The surface covered by the binder was a largely polar patch, formed by the ends of two helices and their neighboring loops, on a methylated-DNA--protein-cysteine methyltransferase from Alteromonadaceae. The binder was a 115-residue nanobody, numbered here sequentially rather than by an antibody scheme. All structures and binding changes were computed, and none was measured in the lab.

Target sequence: MIYTGFVNSVQGPVKVEATDEGVTAIAFLSSDEAEQYNALGDEAYAHTHSCTNAITDEGCRQLKAYFDGQLQKFDLPLTPKGTVFQNQVWQALQQVKYGETASYLDIAKAIGNPKAVRAVGMANGRNPIAIVVPCHRIIGSNKTLTGYAGGLPRKQYLLNLEGAQGVLWS

Starting nanobody: QVQLVESGGALVQPGGSLRLSCAASGFTISGKISRWYRQAPGKEREWVAGMSKSDGSTSYEDSVKGRFTISRDDARNTVYLQMNSLKPEDTAVYYCNVVSELGYWGQGTQVTVSS

Modelled complex:
Amino acid sequence: MIYTGFVNSVQGPVKVEATDEGVTAIAFLSSDEAEQYNALGDEAYAHTHSCTNAITDEGCRQLKAYFDGQLQKFDLPLTPKGTVFQNQVWQALQQVKYGETASYLDIAKAIGNPKAVRAVGMANGRNPIAIVVPCHRIIGSNKTLTGYAGGLPRKQYLLNLEGAQGVLWS
Amino acid sequence: QVQLVESGGALVQPGGSLRLSCAASGFTISGKISRWYRQAPGKEREWVAGMSKSDGSTSYEDSVKGRFTISRDDARNTVYLQMNSLKPEDTAVYYCNVVSELGYWGQGTQVTVSS
């Protein structure tokens, strides 16, 4: 059974999905979903669209604290579904600390496959658990923002929230 | 024009006190995350203190707890860092950071603690 919870942010609402075993997905709502969320308000949308468990409740608590600038490290059971390679990449992403960045090459080296930079970029973009698995912390080797599933404004927002240094914006 | 300007950095003896100010112009700090960072020579910038946007609760890096206090005056659009019982290891450039959708940084103010 898939459970759901929601947390608002300055860049729009975020959905947390979990089973009884762990978090399976975290993503920003689509434009249509975000519009409905804004029209109803946090409590009414949550009442109508949530089916929560202990894991979604804790995930939402930690995300709220993160967006408030008060949480730097997540502690949640994560059960993302993906290939062996994808999971290697997502595990390596989790070693990039709050407020730090890494290049795609750094991640390719960390998984023992320095030739796999393009494949790392693809796996990074397919990360099902945004924010908690920090794909937004991976930037170009020239310190510029490159693709993000939630869009570059959200990537910039997350890096600003974390106080990241040396990132070349706009 | 949007900017943050830190002031109050000085040379001070160990055990002394300083109050840093961070004045915002071009935007309001109310309802935003306010933070102080510092950067010692040859080291990366490190978080020192933060104030929640939601309820104004404060948090501190372990080495400054009980010695430093972050505060905010919304009427003056200014963030403060009161630093007491200063130690030589507190020597750094101190930076103000205010965050909502955008992240704003000041240019920094030098604090030197030397006997």
């Amino acid at each position: 059974m898939i459970y759901t919870g929601f947390v608002n942010s300055v860049q729009g609402p975020v959905k947390v999905e979990a089973t009884d075993e762990g978090v399976t997905a975290i993503a920003f709502l689509s434009s249509d979903e975000a519009e409905q969320y804004n029209a109803l308000g946090d409590e009414a949308y949550a009442h109508t669209h949530s089916c929560t468990n202990a894991i979604t409740d804790e995930g939402c608590r930690q995300l709220k604290a993160y967006f408030d600038g008060q949480l730097q490290k997540f502690d949640l059971p994560l059960t993302p579904k993906g290939t062996v390679f994808q999971n290697q990449v997502w595990q390596a992403l989790q070693q990039v600390k709050y407020g730090e960045t890494a290049s795609y090459l750094d991640i390719a080296k960390a998984i023992g496959n320095p030739k796999a930079v393009r494949a790392v970029g693809m796996a990074n973009g397919r990360n099902p658990i945004a924010i908690v698995v920090p794909c937004h912390r991976i930037i170009g080797s020239n310190k510029t923002l490159t693709g993000y599933a939630g869009g570059l404004p959200r990537k910039q927002y997350l890096l600003n929230l974390e106080g990241a240094q040396g990132v070349l914006w706009s | 024009q949007v900017q943050l300007v830190e002031s109050g950095g000085a040379l001070v003896q160990p055990g002394g006190s300083l109050r840093l100010s961070c004045a915002a112009s071009g935007f309001t700090i109310s309802g935003k995350i306010s933070r102080w960072y510092r950067q010692a020579p040859g080291k990366e910038r490190e978080w020192v203190a933060g104030m929640s946007k939601s309820d104004g609760s404060t948090s501190y890096e372990d080495s400054v707890k009980g010695r430093f206090t972050i505060s905010r005056d919304d009427a003056r659009n200014t963030v403060y860092l009161q630093m007491n019982s200063l130690k030589p290891e507190d020597t750094a450039v101190y930076y103000c950071n205010v965050v909502s959708e955008l992240g704003y940084w000041g240019q920094g103010t030098q604090v030197t603690v030397s006997s």

At the start, the binder's CDR1 reached target D68, G69, Y98 and L161, its CDR2 lay along D68 and Q70, and its CDR3 rested on V10. Framework residues covered target G163 and Q165. Every mutation was made in the binder and judged against the working design, the best one so far.

Round 1 introduced R35Y+M51S+V99D, and predicted affinity fell sharply. R35 in CDR1 had hydrogen-bonded to target Y98 and the L161 backbone, while M51 grazed Q70 and V99 grazed N160 and L161. The variant could not be placed reliably. Tyrosine may have been a poor substitute for a flexible, charged donor, but the three changes could not be separated.

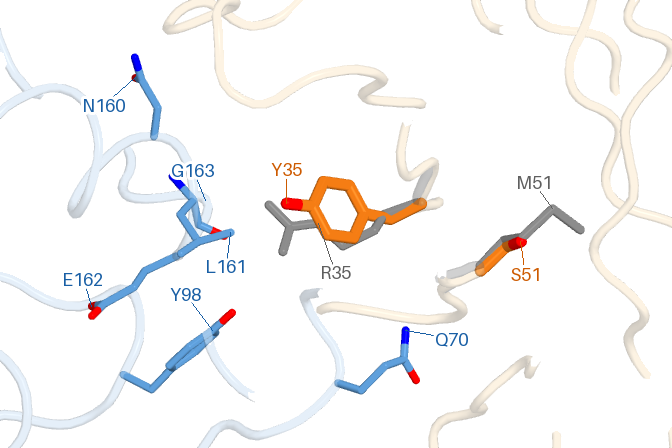
R35Y and M51S laid onto the earlier design's pose near target Q70, Y98 and L161, with old side chains gray, new ones orange and target residues blue. In every panel, a dashed line is a polar contact in that particular model; the text follows the consensus of the predictions, so the two can differ.

With G50D in round 2, the modelled hold on the target loosened greatly. G50 in CDR2 had only brushed target Q70, and no dependable binding mode emerged with aspartate. There may have been no room for a charged side chain where glycine had none.

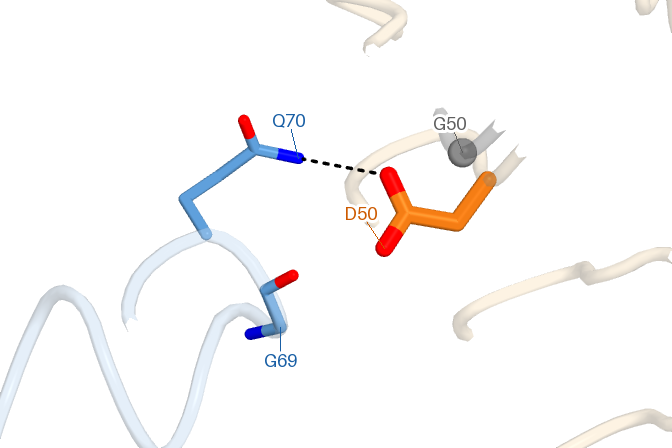
G50D beside target G69 and Q70.

With S59V in round 3, the binder was expected to bind less well. The hydroxyl of S59 in CDR2 had hydrogen-bonded to target Q70. Valine's side chain could not make that bond, a likely reason why the variant's position became uncertain.

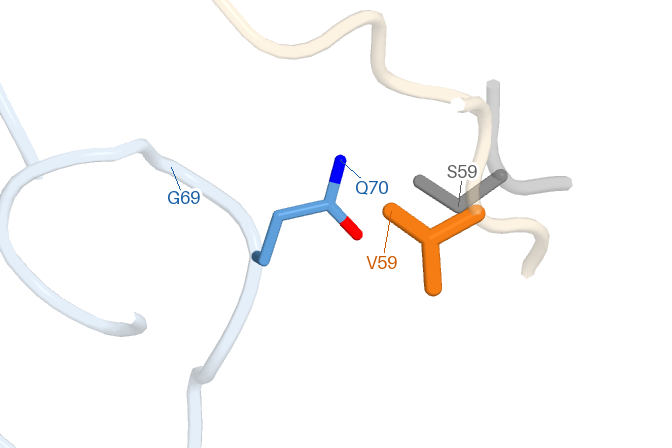
S59V beside target G69 and Q70.

Round 4 tested E101N, which was predicted to enhance affinity. E101 in CDR3 had simply rested against target V10. Asparagine kept that contact, added a hydrogen bond to Q11 and used its backbone to bond with N160. A shorter, neutral amide, able both to donate and to accept, apparently suited these polar neighbors. This became the working design.

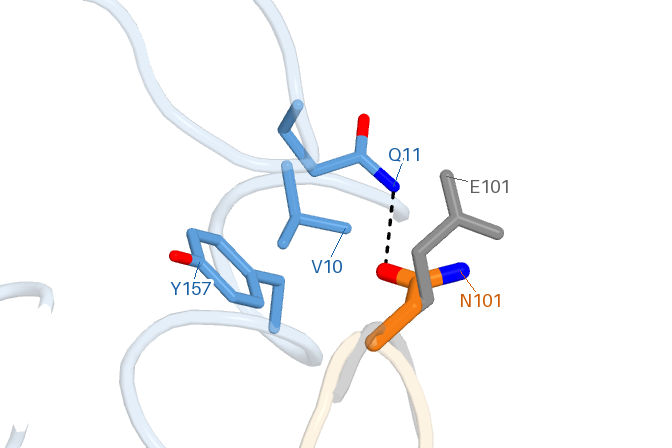
E101N among target V10, Q11 and Y157.

After T28S+I33V+R35K in round 5, computed affinity dropped steeply. Within CDR1, T28 had no steady target contact, I33 lay against target D68 and G69, and R35 bonded to Y98 and L161. No trustworthy complex resulted. Each change was conservative, yet the set was not tolerated, and no single member could be blamed.

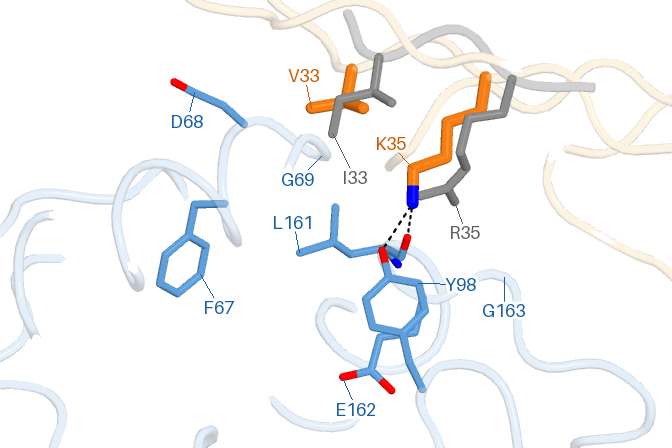
R35K and I33V near target D68, G69, Y98 and L161.

With R35H in round 6, the predicted grip weakened markedly, and the binder found no clear placement. Histidine, shorter than arginine and mostly uncharged, probably could not reproduce the bonds to target Y98 and the L161 backbone. That backbone lay at a helix end, where exposed carbonyls generally welcome a positive donor.

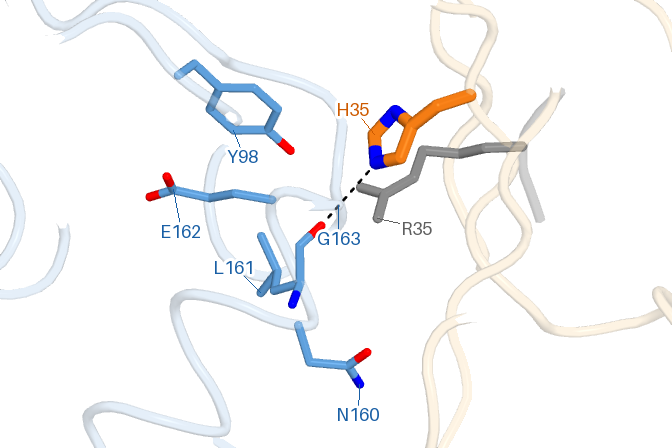
R35H facing target Y98 and L161.

With G103A in round 7, the binder was expected to bind about as well as before. The added methyl group in CDR3 turned a glancing contact with target N160 into real packing. The extra contact brought no clear benefit, so glycine stayed.

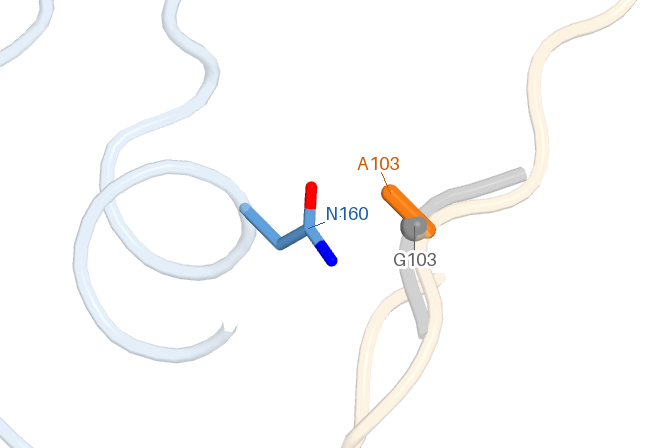
G103A beside target N160.

Round 8 combined I33M+G50R+N101H and was predicted to be strongly affinity-reducing. It altered the side chain lying on target D68 and G69, put a large residue beside Q70, and removed the amide bonded to Q11. Any of these could have left the complex as poorly defined as it was.

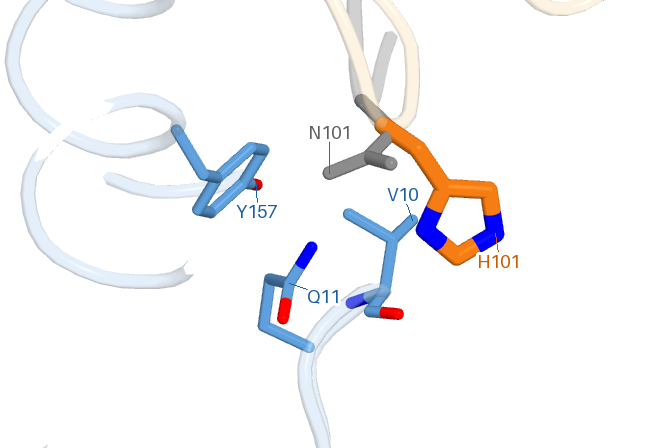
N101H near target V10, Q11 and Y157.

After L102F in round 9, predicted affinity declined. Leucine and phenylalanine at this CDR3 position both merely skimmed target N160. The ring gained no packing, and the contacts did not explain the loss.

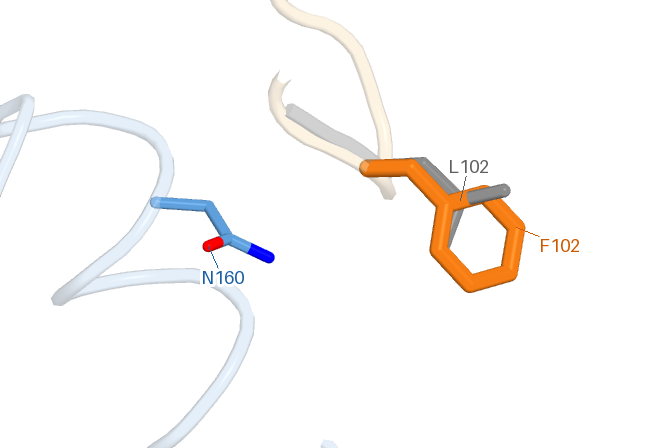
L102F near target N160.

With R35M+K53Y+T58S in round 10, the modelled hold became far looser, with no credible docking. In CDR2, K53 had bonded to target D68 through its backbone, and T58 had grazed Q70. Methionine at 35 offered length but no donor for Y98 or the L161 backbone, a plausible cause, though not an isolated one.

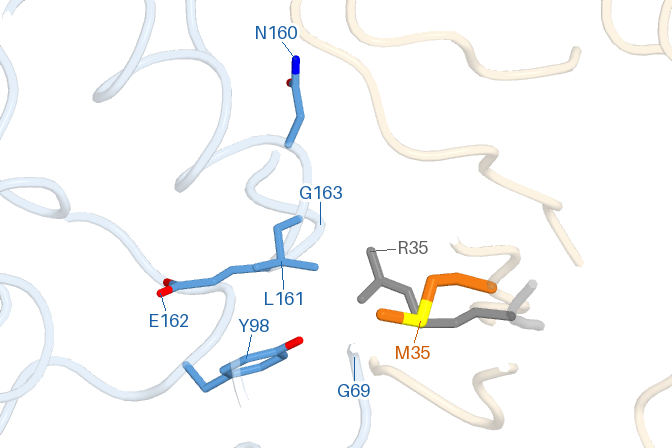
R35M facing target Y98 and L161.

With R35K+S52G+S100R in round 11, the binder was expected to bind better. Lysine preserved arginine's bonds to target Y98 and the L161 backbone. S52 had by then been resting on Q70, whereas glycine only brushed D68 and Q70. In CDR3, S100 had skimmed Y157, and arginine now lay against V10. Elsewhere, binder S59 settled onto Q70 and V99 onto L161, while S54 lost a hydrogen bond to D68. The gain may have come from this slight reseating, and all three mutations were carried forward.

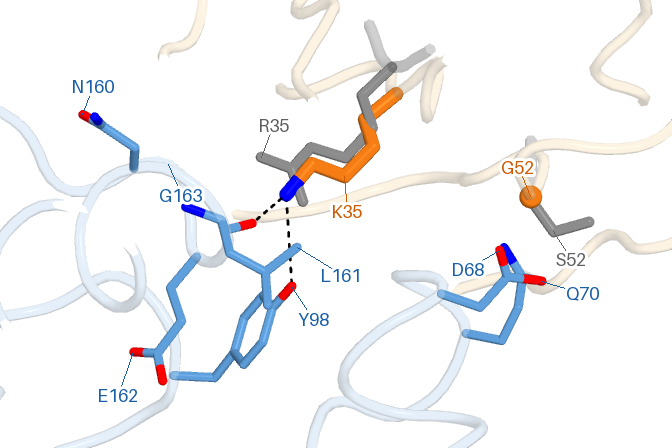
R35K and S52G near target D68, Q70, Y98 and L161.

Round 12 made the reversion K35R, which was predicted to reduce affinity severely. K35 had bonded to target Y98 and L161, and with arginine the binder's placement became unreliable. Arginine had made those same bonds earlier, so its fit seemed to depend on the accompanying residues, now including G52 and R100.

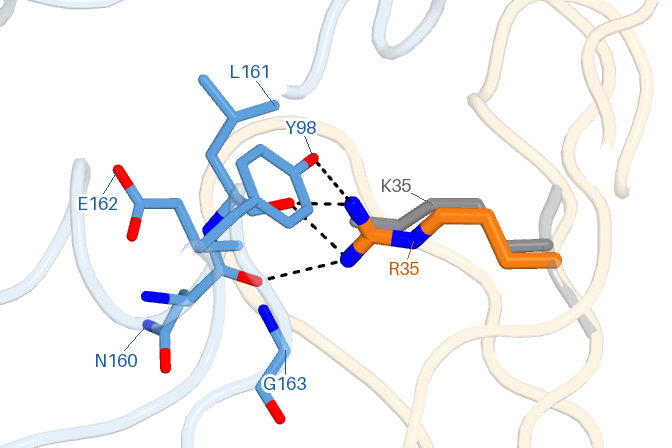
K35R facing target Y98 and L161.

After I33S+K35V+T58S in round 13, computed affinity was far lower and the complex was left unresolved. Serine offered less surface than isoleucine to target D68 and G69, and valine could not replace lysine's bonds to Y98 and L161. T58 had made only marginal contact with Q70. The first two changes were the likelier causes, although neither was tested alone.

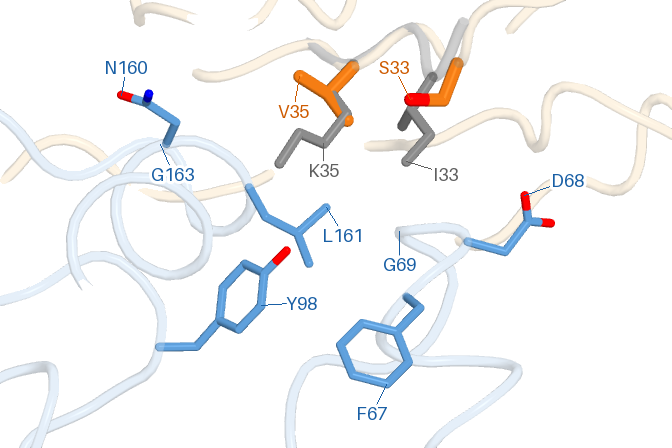
I33S and K35V laid onto the earlier design's pose near target D68, G69, Y98 and L161.

With S57L in round 14, the predicted hold slackened drastically. S57 in CDR2 had touched target D68 and Q70 only lightly, yet leucine gave no convincing arrangement. A bulky hydrophobic group may have crowded this polar spot, so light contact did not necessarily mean spare room.

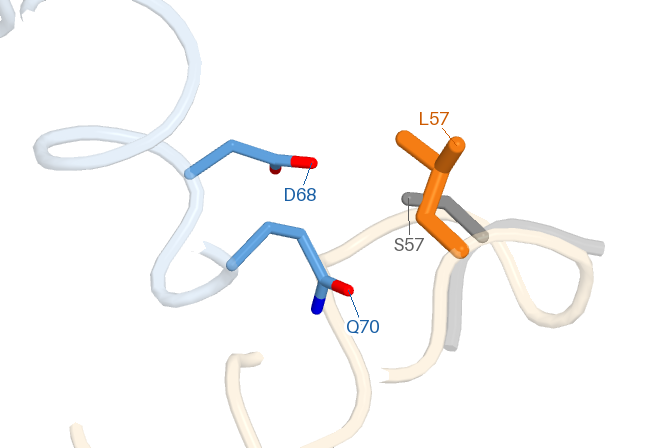
S57L near target D68 and Q70.

With K35R+G52S+L102N in round 15, the binder was expected to bind worse. R35 bonded to target Y98 and the backbones of N160 and L161. S52 bonded to D68 and packed against Q70, binder K53 gained a salt bridge to D68, and N102, like leucine, just grazed N160. These richer contacts did not explain the decline. The complex did stay well defined, unlike with K35R alone, hinting that arginine fitted better alongside S52.

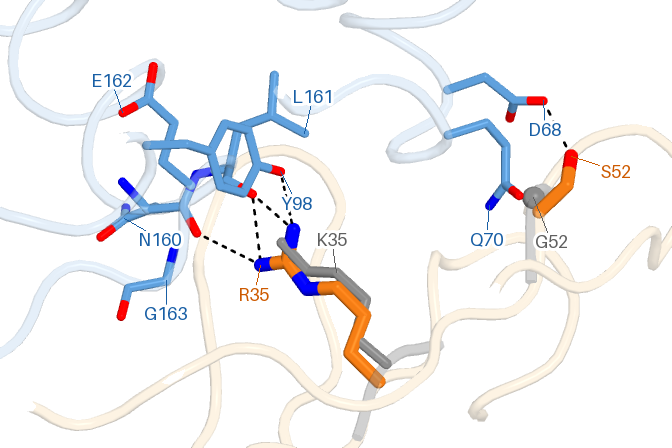
K35R and G52S near target D68, Q70, Y98 and L161.

Round 16 tested K53S, which was predicted to enhance affinity. K53 in CDR2 had bonded to target D68 only through its backbone. Serine kept that bond and added one from its hydroxyl. A short donor apparently met the carboxylate better than a long, mobile lysine, despite giving up the complementary charge. The mutation was kept.

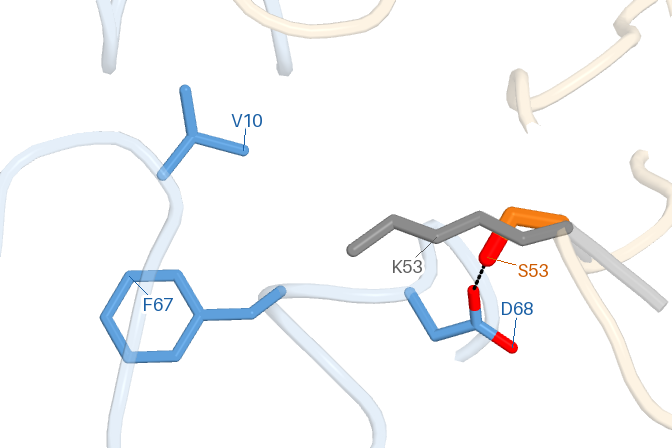
K53S near target V10, F67 and D68.

That variant was the best overall. It carried R35K+S52G+K53S+S100R+E101N, had a confidently modelled interface, and was predicted to bind far better than the starting nanobody.

Final nanobody: QVQLVESGGALVQPGGSLRLSCAASGFTISGKISKWYRQAPGKEREWVAGMGSSDGSTSYEDSVKGRFTISRDDARNTVYLQMNSLKPEDTAVYYCNVVRNLGYWGQGTQVTVSS

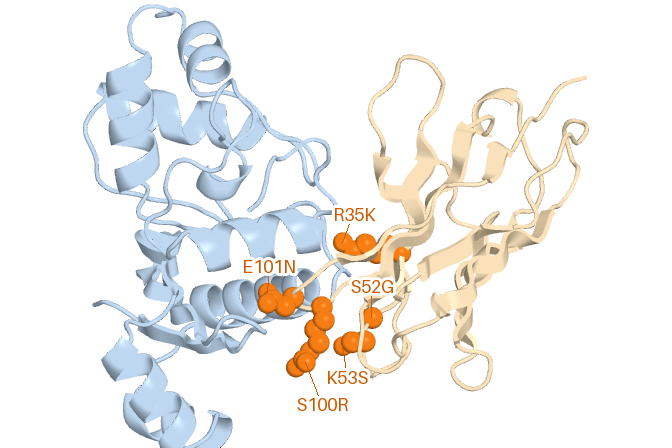
The whole final complex, with the target pale blue, the binder pale orange and side chains that differ from the start shown as orange spheres.

For this target, the predictions favored well-placed hydrogen bonding over added bulk. Binder position 35 called for a long, positive donor toward target Y98 and the L161 backbone, specifically lysine once G52 and R100 were present. Along target D68 and Q70, small residues were preferred: serines at binder 53, 57 and 59, and glycine at 50. Position 101 favored a neutral amide between target V10 and Q11. Binder I33, V99 and R100 supplied packing, though none was tested alone, and framework Y37, R45, W47 and W105 completed the interface at target Q72, E162, G163 and Q165.

The predictions argued against uncharged replacements at 35, aspartate at 50, leucine at 57, losing the hydroxyl at 59 and phenylalanine at 102. They also cautioned that neither a conservative substitution nor an extra contact could be assumed to preserve or improve binding.